The target is a flavin reductase family protein from Fuchsiella alkaliacetigena.

Target sequence: MEIELNEFQRLLPLPMALITTTNADGVANAAPYSCIMPVLRPLKVVALASALPRHTLANIRETEEFIINVMGEAEFRKSMGCAKDYPEGVNELEEVDLETVPAKKVKPPRIKEAIGWIEAKLRREVVAGEDEDEEYVIVLGEVLSVEVNDKYIKDGQPTAHPIAISFLEFKSLGESI

Starting minibinder sequence: SMREAMIEFYKSTIAEQQPMLKAFQKKLAEEEDEEVSLLLQGMIQVVQRSIEVNQQWLAEAQQ

A model of the two together, with the target as the first chain:
Amino acid sequence: MEIELNEFQRLLPLPMALITTTNADGVANAAPYSCIMPVLRPLKVVALASALPRHTLANIRETEEFIINVMGEAEFRKSMGCAKDYPEGVNELEEVDLETVPAKKVKPPRIKEAIGWIEAKLRREVVAGEDEDEEYVIVLGEVLSVEVNDKYIKDGQPTAHPIAISFLEFKSLGESI
Amino acid sequence: SMREAMIEFYKSTIAEQQPMLKAFQKKLAEEEDEEVSLLLQGMIQVVQRSIEVNQQWLAEAQQ
Repeated sequence: MEIELNEFQRLLPLPMALITTTNADGVANAAPYSCIMPVLRPLKVVALASALPRHTLANIRETEEFIINVMGEAEFRKSMGCAKDYPEGVNELEEVDLETVPAKKVKPPRIKEAIGWIEAKLRREVVAGEDEDEEYVIVLGEVLSVEVNDKYIKDGQPTAHPIAISFLEFKSLGESI
Repeated sequence: SMREAMIEFYKSTIAEQQPMLKAFQKKLAEEEDEEVSLLLQGMIQVVQRSIEVNQQWLAEAQQ
């Protein structure tokens, strides 16, 4: 079946991850993001689209660090609970019962039950937008640590799969081929 | 309810990402740096996909 050319992106999966950050006072924040992409080449760089009303972008600008927590099916509903707007100073991770552990290279915490963690430092921002009240940004992060949670590895093979947006659905990525 | 929570998530995402898409497209049209232009083109496609997906899910959830 041919698909309209402007619909080609429907065949491309989008990730669904939780981004953890802290503010200057060390208060953790977590929010779901799907507009995440690798920046190719030998550079260990990831790109993330965000906007200024979000605490995530404000925290990244203030502390220059973040974690991409790759979430699996088991904790997916808790991940969606982090989508709520909480007042500043509220730790969304406690509100949705997501346990954290210290990161290796950055100050924001890891989500303990994530499948894996990408720890990153702010490398560059590409800023767009014309409104004083809204600012749209591509955040480029330099990857400092990449780790798969050993809880989800058996005999060198993954035992859990990331959630992604695929063909208009949230799906656990299936078995290996 | 989970349905109502998902509807609010879809609406919030669309409301944020539609003006984001327009801002990135405008910046691309003005951009002279080839590397920044390629980055913007890539992210524009990602944001377009996200908007379309959320619009379709919102329509289905409201039926």

All structures here are computed rather than measured, so every effect on binding is a prediction.

The first mutant carries F24W. In the starting design, which serves as the current lead, F24 of the binder's first helix rests against target residues A49, A128, Y136, V137 and I138. The mutant scores far below it and has no reliable bound arrangement. This largely nonpolar site probably fits a phenyl ring too closely to admit the larger indole.

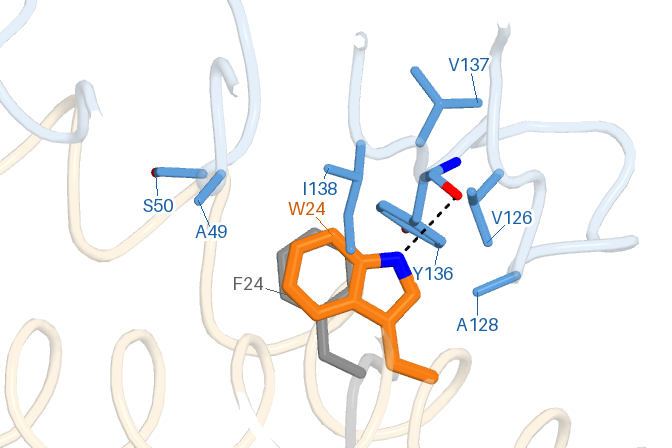
F24W near target A49, A128, Y136 and I138, with the old side chain gray, the new one orange and target residues blue. Only one of the repeated predictions is pictured each time, with dashes for its possible hydrogen bonds; a bond that most other predictions lack is treated as absent in the text.

E16D shortens a first-helix glutamate that lies against target A51 and forms a salt bridge with target R54. The result is expected to be a much weaker binder, and its placement is uncertain. Aspartate keeps the charge but may hold it too far from the arginine.

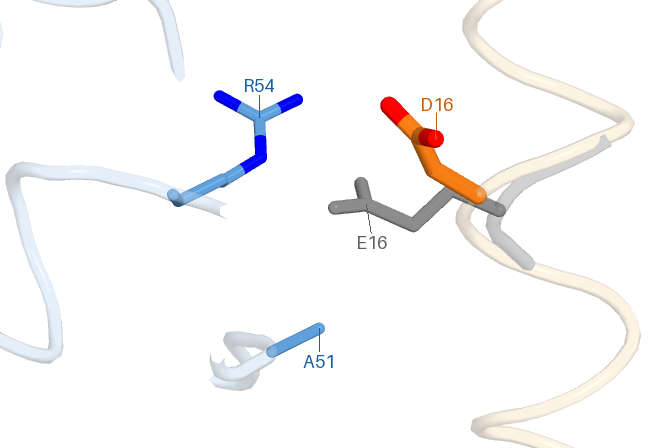
E16D, overlaid on the earlier pose, with target A51 and R54.

F24Y+Q45N alters the same phenylalanine along with a second-helix glutamine that touches target F8. The pair scores far below the current lead, with no dependable pose. Tyrosine may push a hydroxyl into the nonpolar site around target A49 and I138, though the shorter side chain at 45 could also contribute.

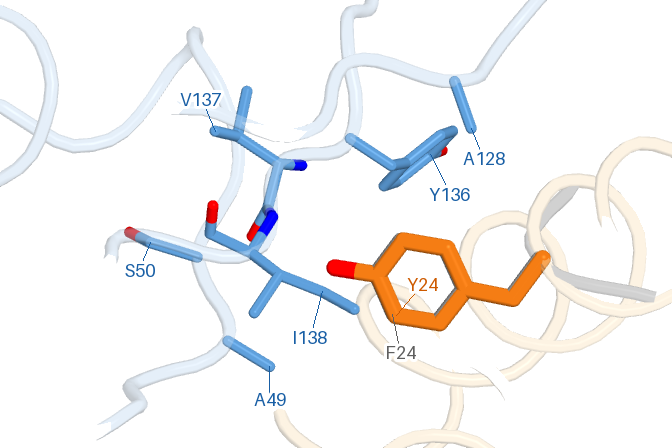
F24Y, overlaid on the earlier pose, among target A49, A128, Y136 and I138.

N54F replaces a second-helix asparagine that has no consistent contact with the target. This mutant scores above the current lead and takes its place. The new ring only grazes target M16 and S34, but its surroundings adjust: binder F9 trades target A83 for M16, binder Q17 hydrogen-bonds to target S34, and binder V46 reaches target M37, while binder R49 leaves target L14. The benefit may come from this reseating more than from the ring's own contacts.

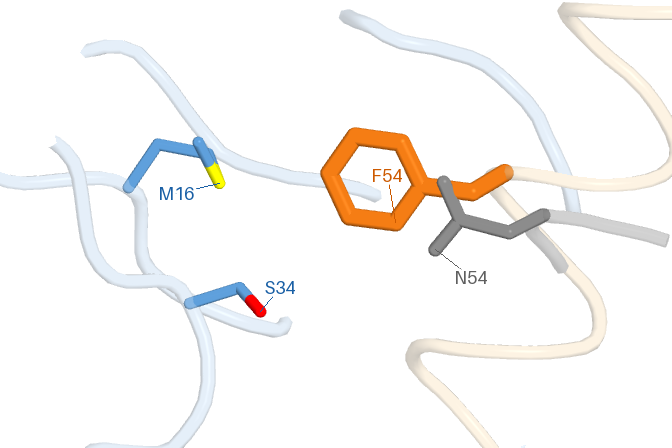
N54F beside target M16 and S34.

E16Q removes the charge from the glutamate paired with target R54 while keeping its length. It is expected to be a much weaker binder. Glutamine still hydrogen-bonds to R54, but the salt bridge and the contact with target A51 disappear. Taken with E16D, this suggests that the position needs both negative charge and reach.

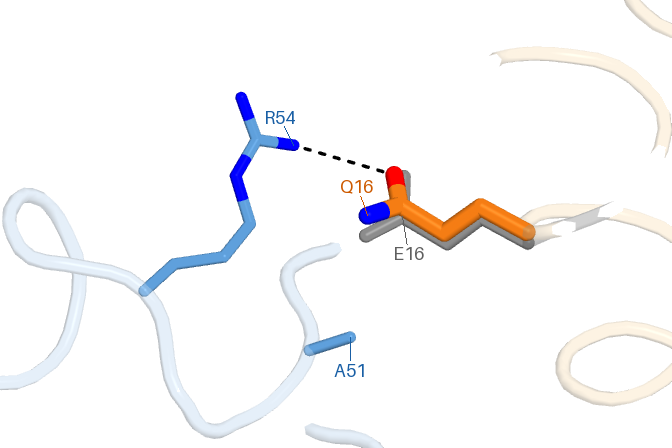
E16Q with target A51 and R54.

P19D+L39Q changes a first-helix proline lying on target Y136 and a second-helix leucine lying on target I138 and L140. The mutant scores far below the current lead and cannot be placed with confidence. Glutamine is a polar substitute on a nonpolar strand surface, and aspartate might be repelled by target E134. Either could be responsible.

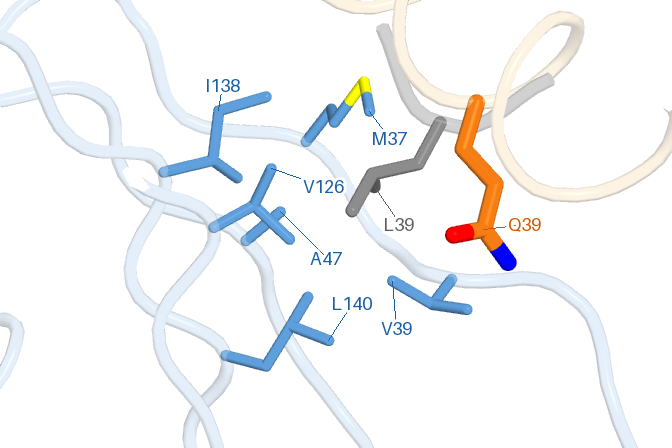
L39Q, overlaid on the earlier pose, near target M37, I138 and L140.

R49L exchanges a second-helix arginine that touches target Q9 and R10 and hydrogen-bonds to the Q9 backbone. It scores about level with the current lead and is not carried forward. Leucine loses the hydrogen bond but keeps both neighbors and adds target L14, so nonpolar contact apparently makes up the difference.

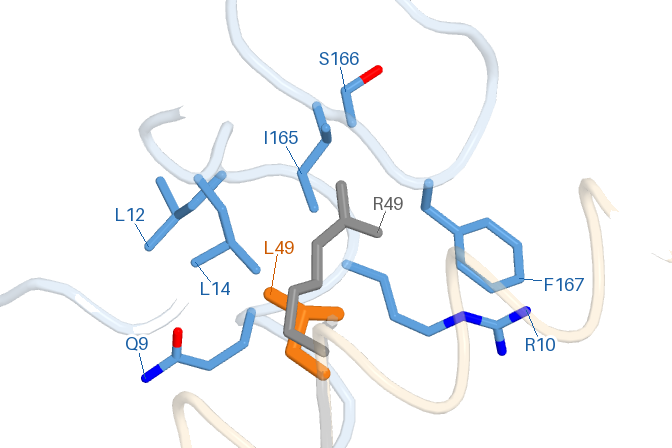
R49L near target Q9, R10 and L14.

S50W puts the largest side chain in place of a second-helix serine that hydrogen-bonds to target S34. A much weaker binder is expected, and no clear binding mode emerges. Serine probably sits where the two proteins approach closely, leaving tryptophan little room and the hydrogen bond unreplaced.

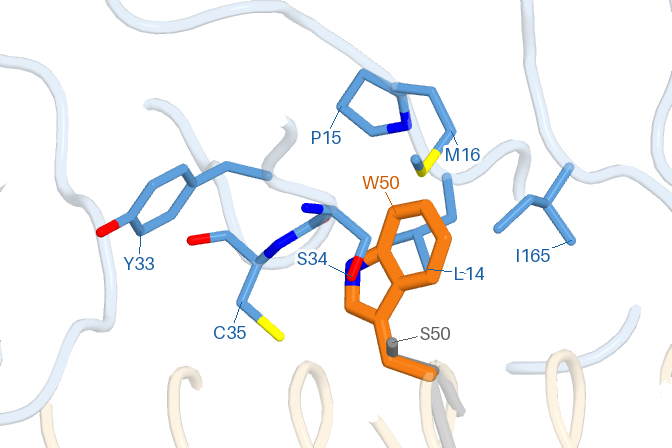
S50W, overlaid on the earlier pose, near target P15, M16, S34 and C35.

V46A trims a second-helix valine that nestles against target C35 and M37. The mutant scores far below the current lead, and its position on the target is uncertain. Removing the valine's methyl groups likely leaves a gap beside these sulfur-containing side chains.

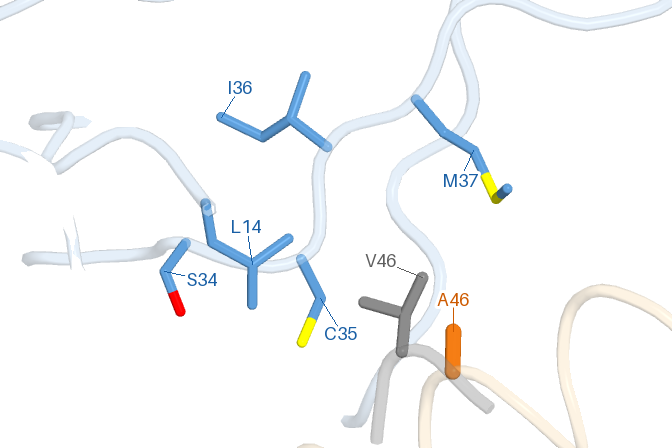
V46A beside target C35 and M37.

M43Q acts one helical turn away, where methionine contacts target C35, M37, A47, L48, A49 and I138. This mutant is expected to be a much weaker binder and lacks a trustworthy pose. Glutamine is similar in size, so polarity is the likely problem: a buried amide gives up water and would find few partners among these side chains.

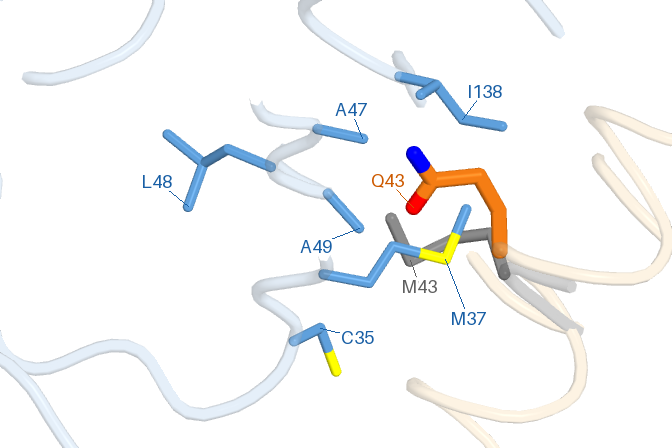
M43Q, overlaid on the earlier pose, among target C35, M37, A47, L48, A49 and I138.

V46W enlarges the valine that meets target C35 and M37. It scores far below the current lead, with no settled arrangement of the complex. Since alanine also fares poorly, the space seems to suit a nonpolar side chain of about valine's size.

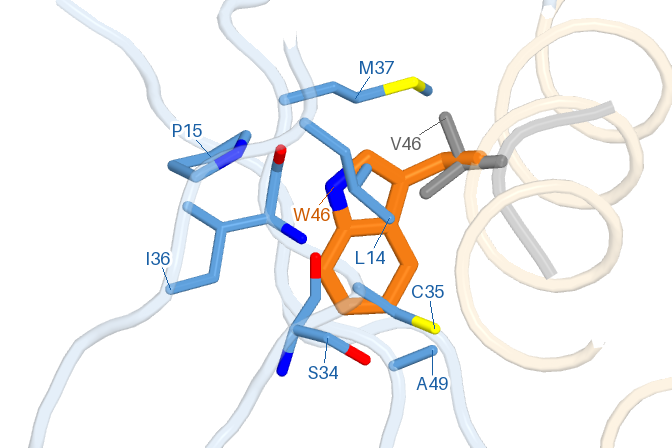
V46W, overlaid on the earlier pose, near target S34, C35 and M37.

A5L extends an alanine near the start of the first helix that only brushes target K84. The mutant is expected to be a much weaker binder. Leucine makes fuller contact with K84, but binder Q17 loses its hydrogen bond to target S34, and binder K26 its salt bridge to target E130. The branched side chain may displace the helix, making a local gain costly farther along.

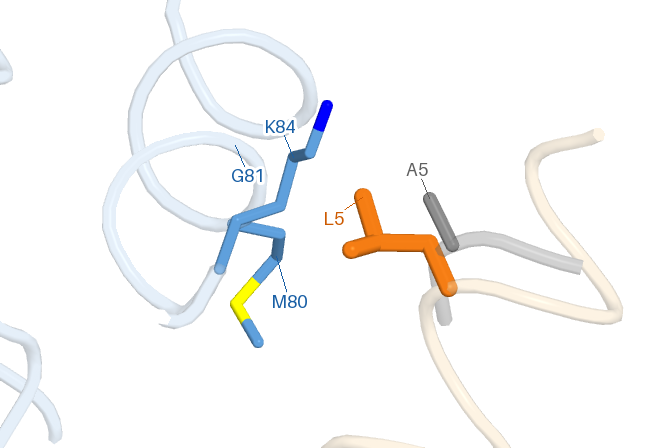
A5L near target M80, G81 and K84.

L40Y+R49D replaces a second-helix leucine touching target I138 and the arginine beside target Q9 and R10. The combination scores far below the current lead and yields no convincing pose. Tyrosine may crowd the strand surface, while aspartate offers neither arginine's hydrogen-bond donors nor leucine's nonpolar bulk. Their effects cannot be separated.

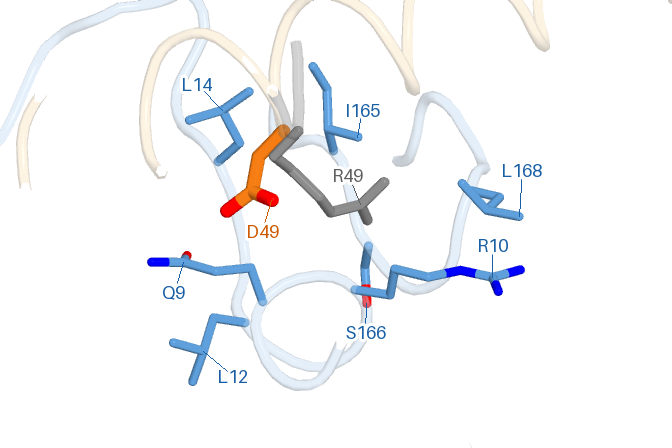
R49D, overlaid on the earlier pose, near target Q9, R10 and L14.

A5K+F9G changes the alanine near target K84 and removes a first-helix phenyl ring that lies against target M16, P32 and M80. The mutant scores above the current lead, and both substitutions are carried forward. Binder K5 touches target G81, and G9 only skims target M80. Binder Y10 and T13 now meet M80, and binder M6 meets target R77, although binder A23 loses target A128. Removing the ring may let the helix settle differently, with flexible lysine fitting where leucine did not, but neither substitution can be credited alone.

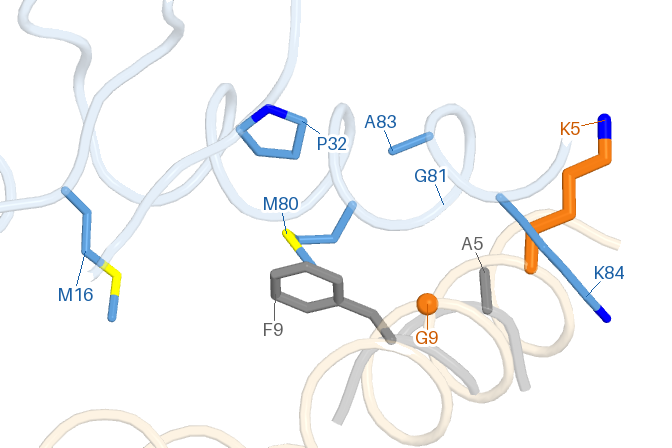
A5K+F9G near target M16, P32, M80, G81 and K84.

F24L+R49E replaces the ring in the site around target A49 and I138, plus the arginine that now touches target L14 and I165 and lies against the like-charged target R10. The mutant is expected to be a much weaker binder, with no reliable pose. Any relief of charge repulsion is evidently not enough. Leucine may underfill the phenylalanine site, although glutamate could share the blame.

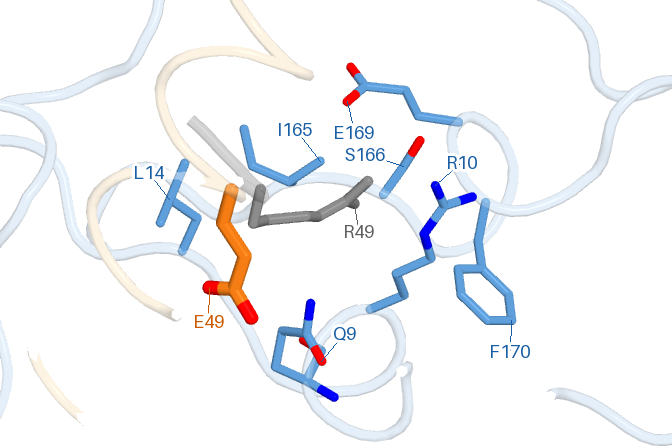
R49E, overlaid on the earlier pose, near target R10, L14 and I165.

G42R adds a long side chain at a second-helix glycine that scarcely reaches target M37. The mutant scores above the current lead and replaces it. Arginine lies along M37 and hydrogen-bonds to the backbone of target P38, while binder Q45 loses contact with target Q9. Its nonpolar stem and polar tip both find partners, which plausibly explains the gain. Replacing glycine may also steady the helix.

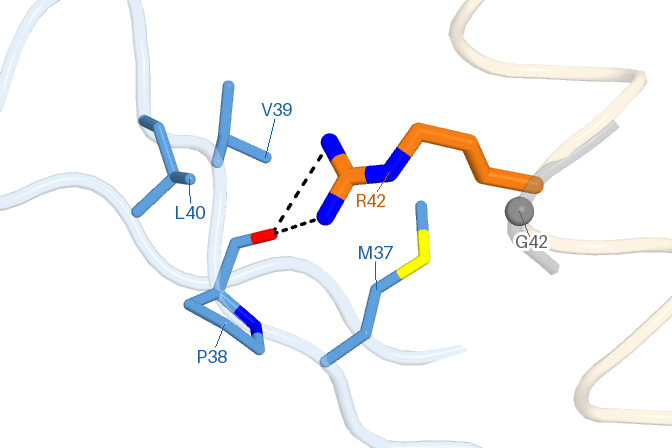
G42R beside target M37 and P38.

T13Q lengthens a first-helix threonine in light contact with target M80. It scores below the current lead. Glutamine lies against M80 and hydrogen-bonds to target R54, and binder L40 regains target I138, but binder R49 loses its hydrogen bond to the target Q9 backbone. These contacts do not clearly explain the decline.

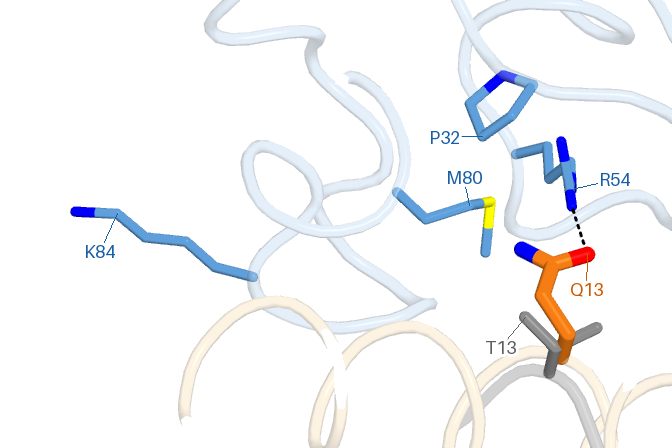
T13Q near target R54 and M80.

K27F+R49N changes residues that both hydrogen-bond to the target's backbone. Binder K27, in the first helix, bonds to target V127 and touches A128, while binder R49 bonds to target Q9 and L12 and touches R10 and L14. The mutant is expected to be a much weaker binder, and its docking is uncertain. Phenylalanine cannot donate lysine's hydrogen bond, and asparagine may be too short to stand in for arginine. Either or both could matter.

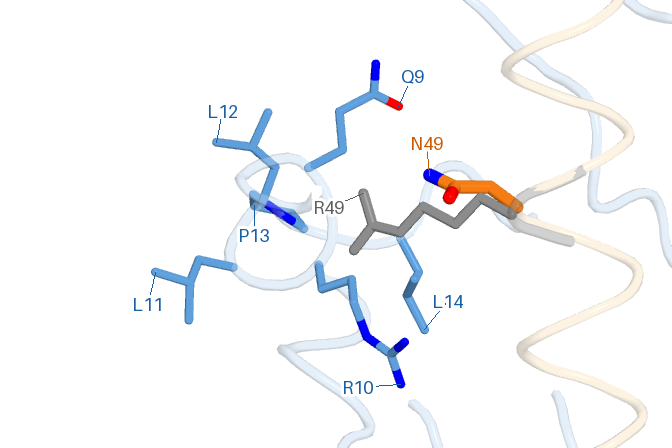
R49N, overlaid on the earlier pose, near target Q9, R10, L12 and L14.

P19K replaces the first-helix proline resting on target Y136. The mutant scores above the current lead and is kept. Lysine preserves the Y136 contact and forms a salt bridge with target E134. Elsewhere, binder L40 gains target I138, while binder E16, L39 and R49 lose their respective links to target A51, M37 and the Q9 backbone. The new charge pair is a likely source of the gain, consistent with the poor showing of the aspartate-containing mutant, and removing proline may also regularize the helix.

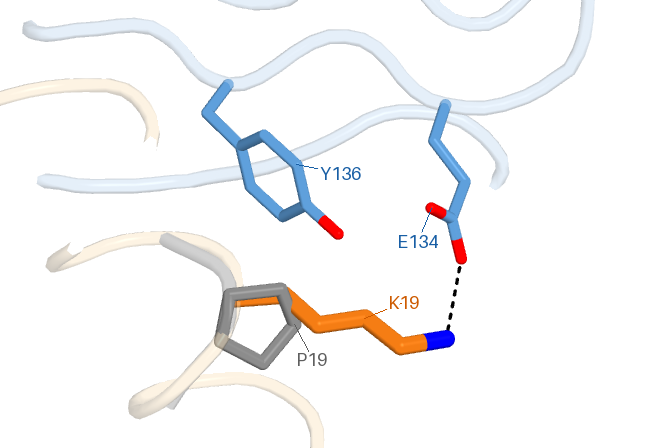
P19K with target E134 and Y136.

The best design overall carries A5K+F9G+P19K+G42R+N54F. It scores far above the starting design, and its interface is modeled with confidence.

Final sequence: SMREKMIEGYKSTIAEQQKMLKAFQKKLAEEEDEEVSLLLQRMIQVVQRSIEVFQQWLAEAQQ

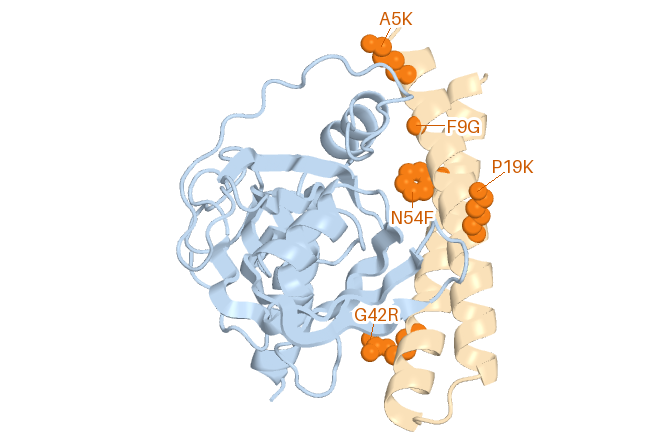
The final complex, with the target pale blue, the binder pale orange and side chains that differ from the start as orange spheres.

The predictions favor a closely fitted nonpolar core against the target's strands: phenylalanine at binder position 24 beside target A49, Y136 and I138, methionine at 43 between target C35, M37 and I138, and valine at 46 against target C35 and M37. Binder M20 and L39 extend this surface. In the final model, binder Y10, F54 and W57 also cover the target helix bearing F76, R77 and M80.

Around the core, the favored polar residues are those that reach a specific partner: glutamate at binder position 16 for target R54, lysine at 19 for target E134, arginine at 42 for the target P38 backbone, and a small serine at 50 for target S34. Lysine at 5 and glycine at 9 are supported only as a pair. Position 49 accepts leucine about as well as arginine and makes no steady contact in the final model.

The predictions argue against extra bulk at binder positions 24, 46 and 50, a smaller residue at 46, a polar amide at 43, and shortening or neutralizing E16. They also caution against adding contacts for their own sake, since leucine at 5 and glutamine at 13 each touch the target more fully yet are expected to weaken binding.